User: Which surface does my 90-residue minibinder cover on its target, a YCII-related domain-containing protein from an Actinomycetes bacterium?

Target: MFVIFGNYTAPLDEVDSHREAHLAFIGELVASGNVVASGRRAEGDGSALVLSAGSRDEALALFDNDPYVTAGVVEYELAAEFTAGAKAPGLESYS

Starting binder: SLLNMTPEEAKNFKRIVQMAIDFVGRIKVYDEEAFERAKPGFFFMLDGVAEQDEEFAKVLVKYYDQIEGILEKLLKKKQAELLAEAAANQ

Co-folded model of the target and the binder:
């Protein structure tokens, strides 16, 4: 499993102009089983995501068509890679 | 029926229905797990919009059961279409 940070590279008003399209994109990755969790970081300068993917390269490639990436307002970076030794009820299918 | 909706409520409800149609139309994986994940995926999107739009948020809360039912109906119809396409290609 992976933790990915999305880092804003533009002012929030420009980022937010793409927000609805971005939310639809992330919602599709939730449906496909690739996004386990997604949200804004408390610092307000980006997002954090927990991903289920087969490799590091696959995890980062998931965001190639993210409206935030294509608009140049977010850059993604790998924050951590880990094996889930324990999972809460309802998360068993993620790896 | 929209008979008890204000014009603002009806506008946001119709927007949510169109968002559901579009969301389901883009989903290409139709196994049991993908269907279970589609609902939280769709509501993640709606919750995100609602965070920045109070009138949208009010409609989402007030008509939650109707919206959920529409999504479930769209998903069931989509699954039947894909199963029929798979059977026709055998």
């Amino acid at each position: 499993m992976f933790v990915i940070f999305g880092n804003y590279t533009a002012p929030l008003d420009e980022v937010d102009s793409h927000r609805e399209a971005h939310l639809a994109f992330i919602g599709e990755l939730v449906a496909s089983g690739n996004v386990v969790a997604s949200g804004r970081r408390a610092e307000g300068d980006g997002s954090a995501l927990v991903l289920s993917a087969g490799s590091r390269d696959e995890a980062l490639a998931l965001f190639d068509n993210d409206p935030y990436v294509t608009a140049g307002v977010v850059e993604y970076e790998l924050a951590a890679e880990f094996t889930a030794g324990a999972k809460a009820p309802g998360l068993e299918s993620y790896s | 029926s929209l008979l008890n909706m204000t014009p603002e409520e009806a506008k946001n409800f119709k927007r949510i229905v169109q968002m559901a149609i579009d969301f389901v139309g883009r989903i290409k994986v139709y196994d049991e797990e993908a269907f279970e994940r589609a609902k939280p995926g769709f509501f993640f999107m709606l919750d995100g919009v609602a965070e920045q739009d109070e009138e949208f948020a009010k409609v989402l809360v007030k008509y939650y059961d109707q919206i959920e039912g529409i999504l479930e109906k769209l998903l069931k119809k989509k699954q039947a279409e894909l199963l029929a396409e798979a059977a026709a290609n055998q």

Reply: It covers mainly the target helix from D16 to S32, along with nearby G33, S38 and S93. The helix presents charged D16, R19 and E20 at one end, then a largely nonpolar stretch from L23 to A31 that includes acidic E28. All structures and binding changes discussed here are computed, with no measurement to confirm them.

User: Imagine the binder with only G48E changed. How does its affinity compare?

Reply: Predicted affinity is far lower. The backbone of binder G48, in helix 2, hydrogen-bonds to target R19, whereas the glutamate candidate has no reliable bound arrangement. Such a close approach probably leaves little room for a side chain.

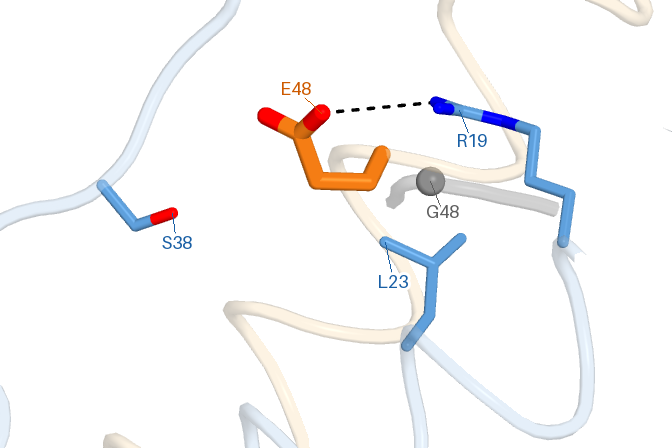
G48E near target R19, L23 and S38, with the old side chain gray, the new one orange and target residues blue. These views use one predicted model apiece and draw its polar contacts as dashes; only those that persist from model to model count as bonds in the text.

User: After V49I, how well does it bind?

Reply: About as well as before, by prediction. Valine and isoleucine at this helix 2 position both rest against target E20, so the extra carbon seems to add nothing. Valine stays.

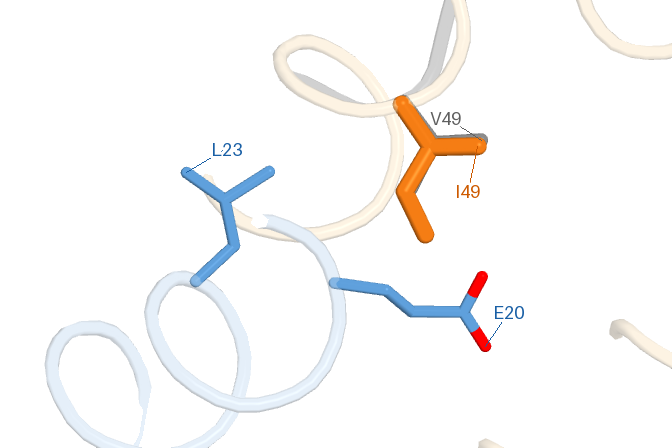
V49I beside target E20 and L23.

User: Is R37M tolerated without loss of affinity?

Reply: No, affinity is predicted to fall. Binder R37, in helix 2, lies against target A31 and G33 and hydrogen-bonds to S93. Methionine keeps only A31, and binder Q52 loses its hydrogen bond to target D16. Arginine's reach and polar tip may suit this edge of the site.

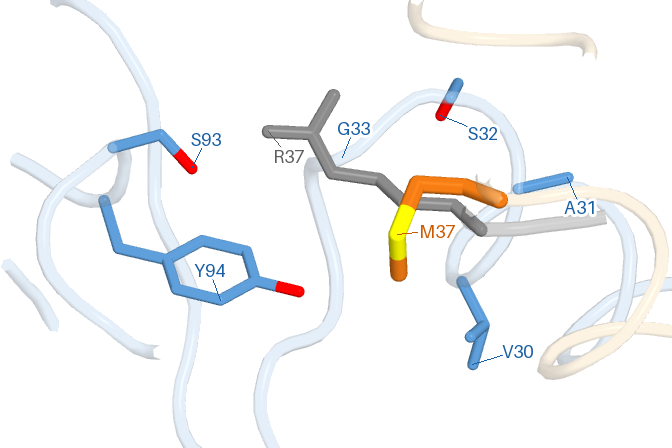
R37M with target V30, A31, S32, G33, S93 and Y94.

User: Predict the effect of G48Q on complex formation.

Reply: It is predicted to be strongly disfavoured. Glycine's backbone bond to target R19 gives way to an uncertain placement of the binder. Since glutamine is neutral, crowding is a likelier explanation than charge.

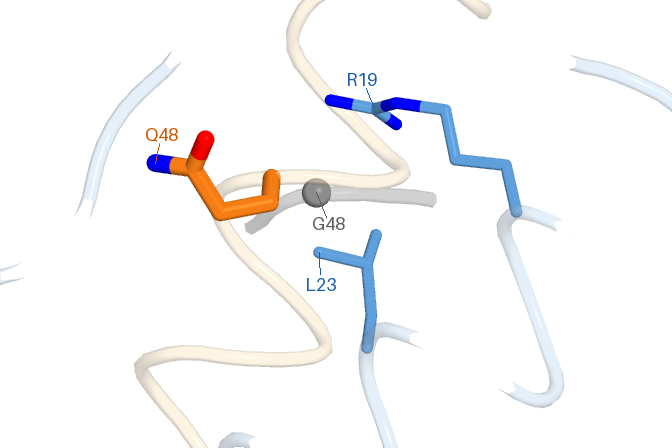
G48Q near target R19 and L23.

User: Describe the binding consequence of M45Q.

Reply: None, as modelled. Glutamine in helix 2 covers target L23 and A24 as methionine does, presumably using its nonpolar stem. The bond from binder Q52 to target D16 disappears without evident cost. The starting design remains the running best.

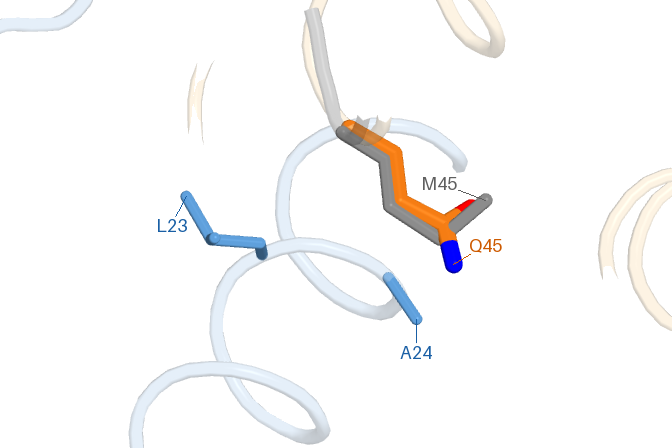
M45Q beside target L23 and A24.

User: Suppose a candidate differs from the running best only by E33R. How does its affinity compare?

Reply: Predicted affinity is comparable. Binder E33, in helix 2, grazes target S93, and arginine only brushes A31 and S93. The position seems too peripheral for a charge reversal to matter.

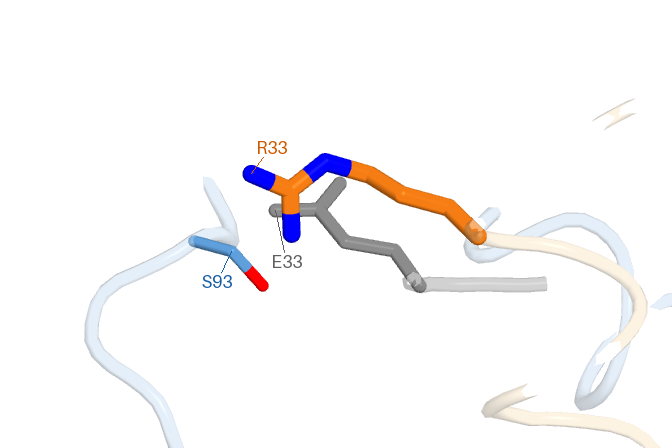
E33R near target S93.

User: How well does it bind after A80K?

Reply: Better than before, the prediction says. Neither residue at this helix 3 position keeps contact with the target, but binder I27 now meets target E28 and A31, and binder P40 meets target V30. The effect may be indirect, as the lysine's own contacts do not explain it. A80K is carried forward in the running best.

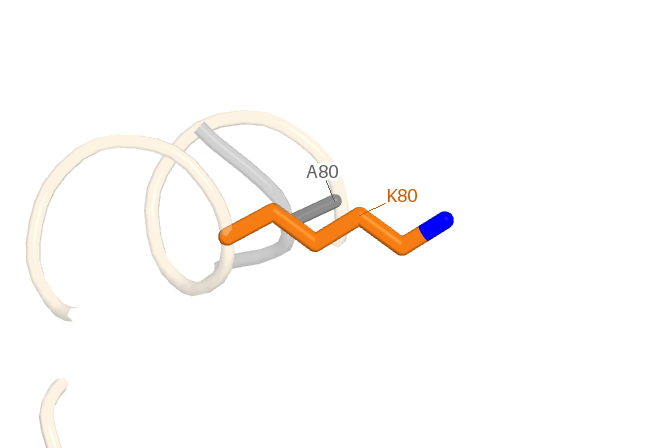
A80K, with no target residue close enough to draw.

User: Does affinity hold up with G48W?

Reply: No, a large loss is predicted. Glycine bonds through its backbone to target R19, but tryptophan yields no dependable complex. Acidic, neutral polar and aromatic replacements all fare alike, which suggests a lack of space.

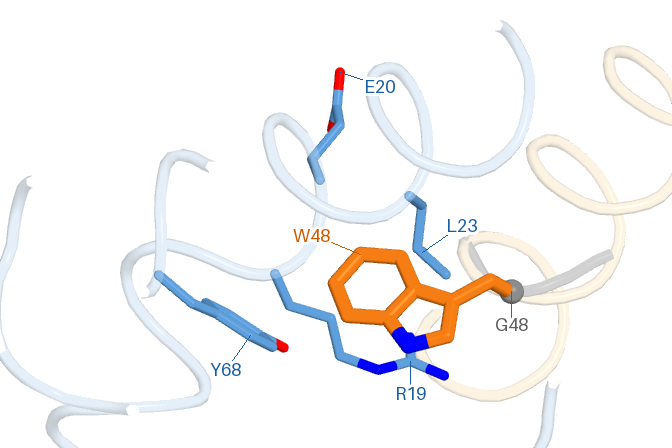
G48W laid onto the earlier design's pose, with target R19, E20, L23 and Y68.

User: What does P40A do to complex formation?

Reply: Complex formation is predicted to be favoured. Binder P40 sits against target V30, while alanine hardly reaches it, so contact does not explain the gain. Proline lacks the backbone hydrogen used in helical bonding, and alanine may let helix 2 form more comfortably. P40A joins A80K in the running best.

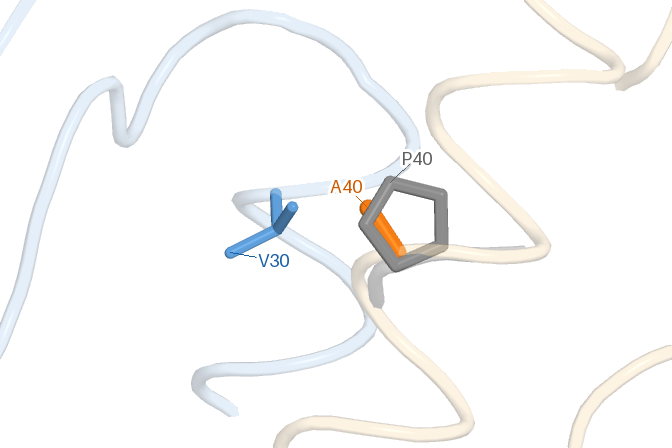
P40A beside target V30.

User: What is the binding consequence of N12Q?

Reply: None is predicted. Neither amide at this helix 1 position holds on to the target. Binder Q52 stops leaning on target R19, apparently harmlessly, and the edit is not kept.

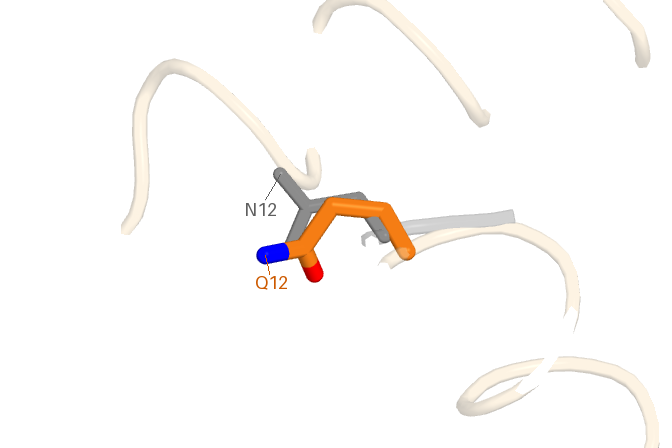
N12Q, with no target residue near enough to show.

User: Picture the running best with K77E. How does affinity compare?

Reply: Computed affinity is roughly unchanged. This helix 3 position has no lasting target contact with either charge, which probably explains the indifference. Lysine stays.

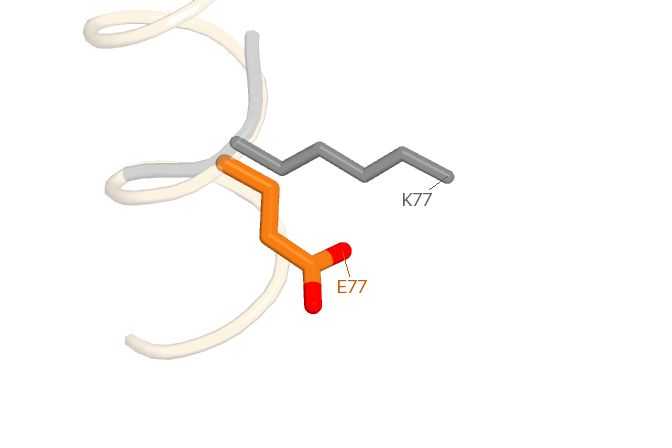
K77E, with no target residue within drawing range.

User: After F23L, how well does the candidate bind?

Reply: Far less well, by prediction. Binder F23, in helix 1, lies over target G27 and E28. Leucine only skims G27, and binder I27 loses its contacts with target E28 and A31. Glycine leaves a shallow patch on a helix, which a flat ring probably covers better than a shorter, branched side chain.

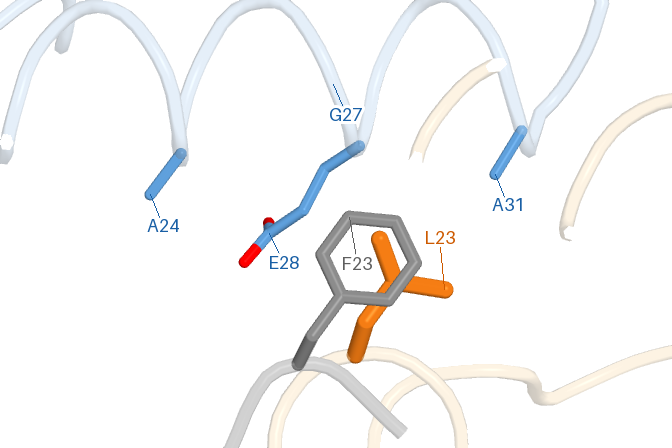
F23L with target A24, G27, E28 and A31.

User: Is E33M tolerated?

Reply: Yes, with predicted affinity unchanged. Methionine settles against target S93, which glutamate only grazes, and binder R37 gains contact with target Y94. Extra contact at this rim brings no evident benefit, so the edit is left behind.

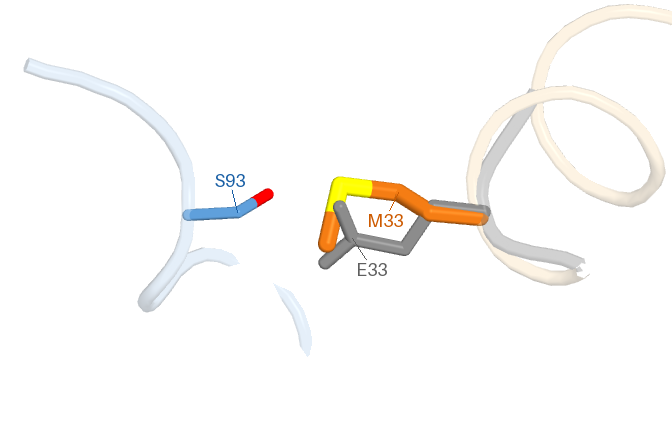
E33M near target S93.

User: Predict how L2N affects complex formation.

Reply: It is expected to leave it unaffected. This binder loop position engages the target with neither leucine nor asparagine, so its polarity probably matters little. The running best stands.

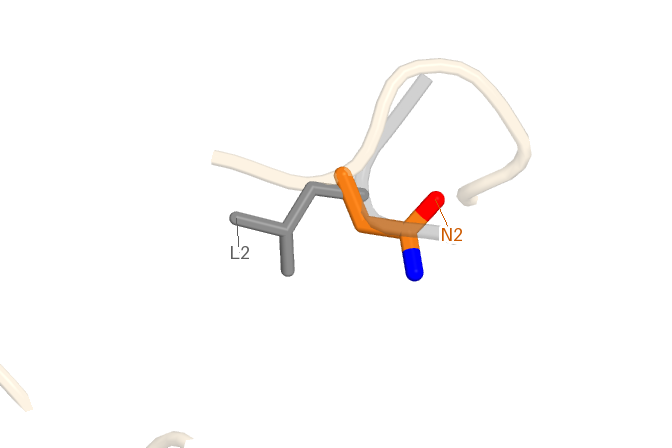
L2N, with no target residue close enough to draw.

User: Give me a verdict on the effect of R15Y on binding.

Reply: Neutral, as computed. Binder R15, in helix 1, forms a salt bridge with target E20. Tyrosine hydrogen-bonds to that glutamate and lies against it, which plausibly compensates. Arginine stays.

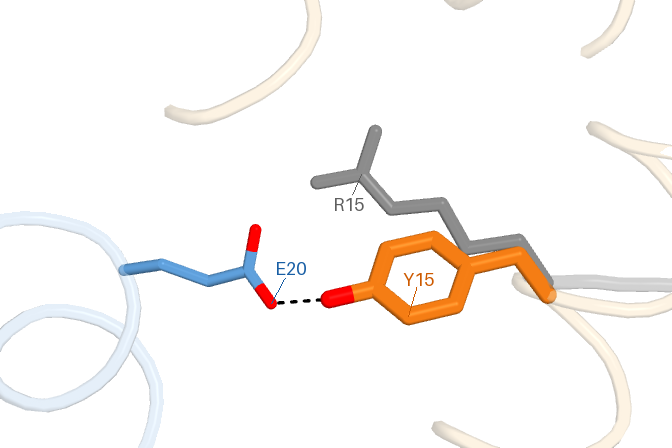
R15Y beside target E20.

User: Imagine the running best with only R26F added. How does affinity compare?

Reply: Predicted affinity is lower. Binder R26, in helix 1, runs alongside target E28 and forms a salt bridge with it. Phenylalanine scarcely meets E28, and binder I27 loses contact with that residue too. The missing charge pair is a likely cause.

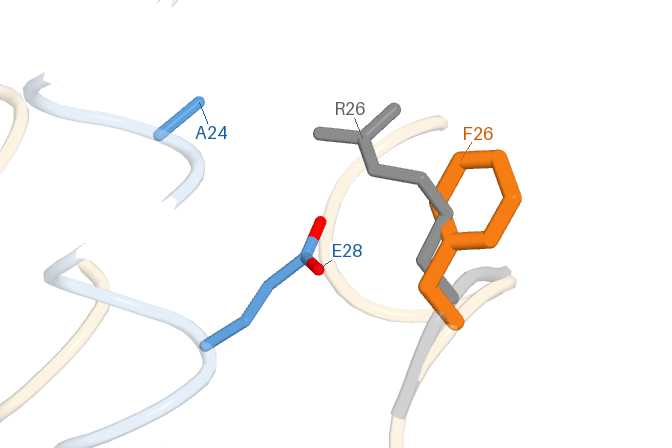
R26F near target A24 and E28.

User: How well does it bind after R26A?

Reply: Far less well than the running best, in the prediction. Alanine can supply neither arginine's charge nor its reach toward target E28, and the candidate cannot be placed reliably. The milder loss with phenylalanine hints that bulk helps as well as charge.

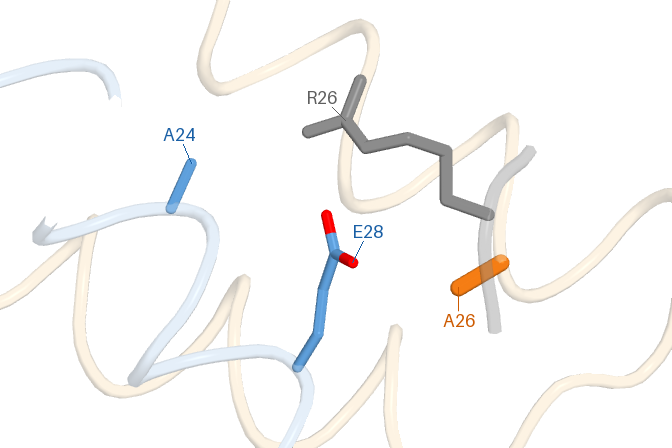
R26A laid onto the earlier design's pose, with target A24 and E28.

User: Is R37Q tolerated without loss of affinity?

Reply: No, predicted affinity drops steeply. In the running best, R37 rests on target A31 and G33, whereas glutamine retains only A31. Binder I27 also parts from target E28 and A31, and binder V49 from target E20. Methionine likewise misses G33, so arginine's length or charge may help seat the binder.

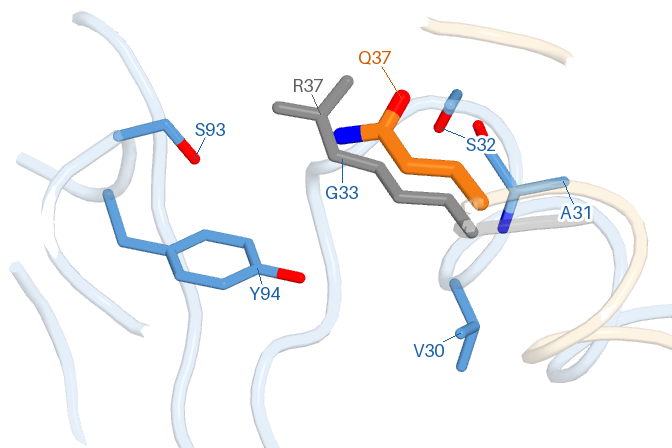
R37Q with target V30, A31, S32, G33, S93 and Y94.

User: Which candidate is best overall?

Reply: The one carrying A80K and P40A. It is predicted to bind far better than the start, with a confidently modelled interface.

Final binder: SLLNMTPEEAKNFKRIVQMAIDFVGRIKVYDEEAFERAKAGFFFMLDGVAEQDEEFAKVLVKYYDQIEGILEKLLKKKQKELLAEAAANQ

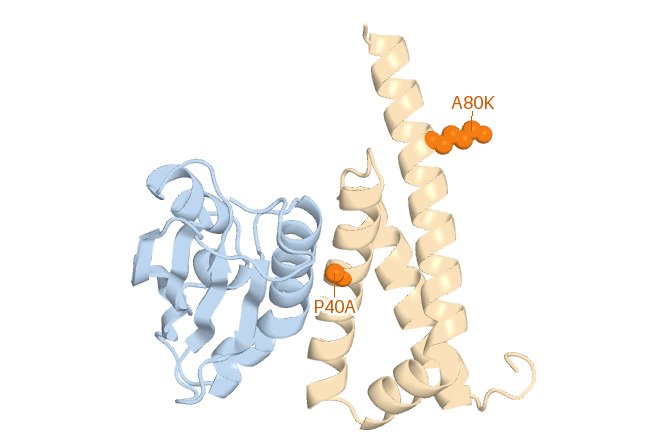
The whole final complex, with the target pale blue, the binder pale orange and the side chains from P40A and A80K as orange spheres.

User: What does this target want from a binder?

Reply: The predictions favour glycine at binder position 48, close to target R19, and an aromatic ring at 23 over target G27 and E28. They also favour arginine at 26 to pair with target E28, and at 37 to reach target A31 and G33. Alanine at 40 and lysine at 80 help, probably indirectly.

Binder F44 covers target L23, I26 and S38, binder I27 meets target E28 and A31, and binder E51 and Q52 make polar contacts with target R19 and D16 respectively, though no edit tests these. There is latitude at binder 15, 45 and 49, where the replacements keep the same target partners, and no predicted gain from the edits at 2, 12, 33 and 77.

The predictions argue against bulky residues at binder 48, leucine at 23, proline at 40, and trading arginine at 26 or 37 for an uncharged side chain.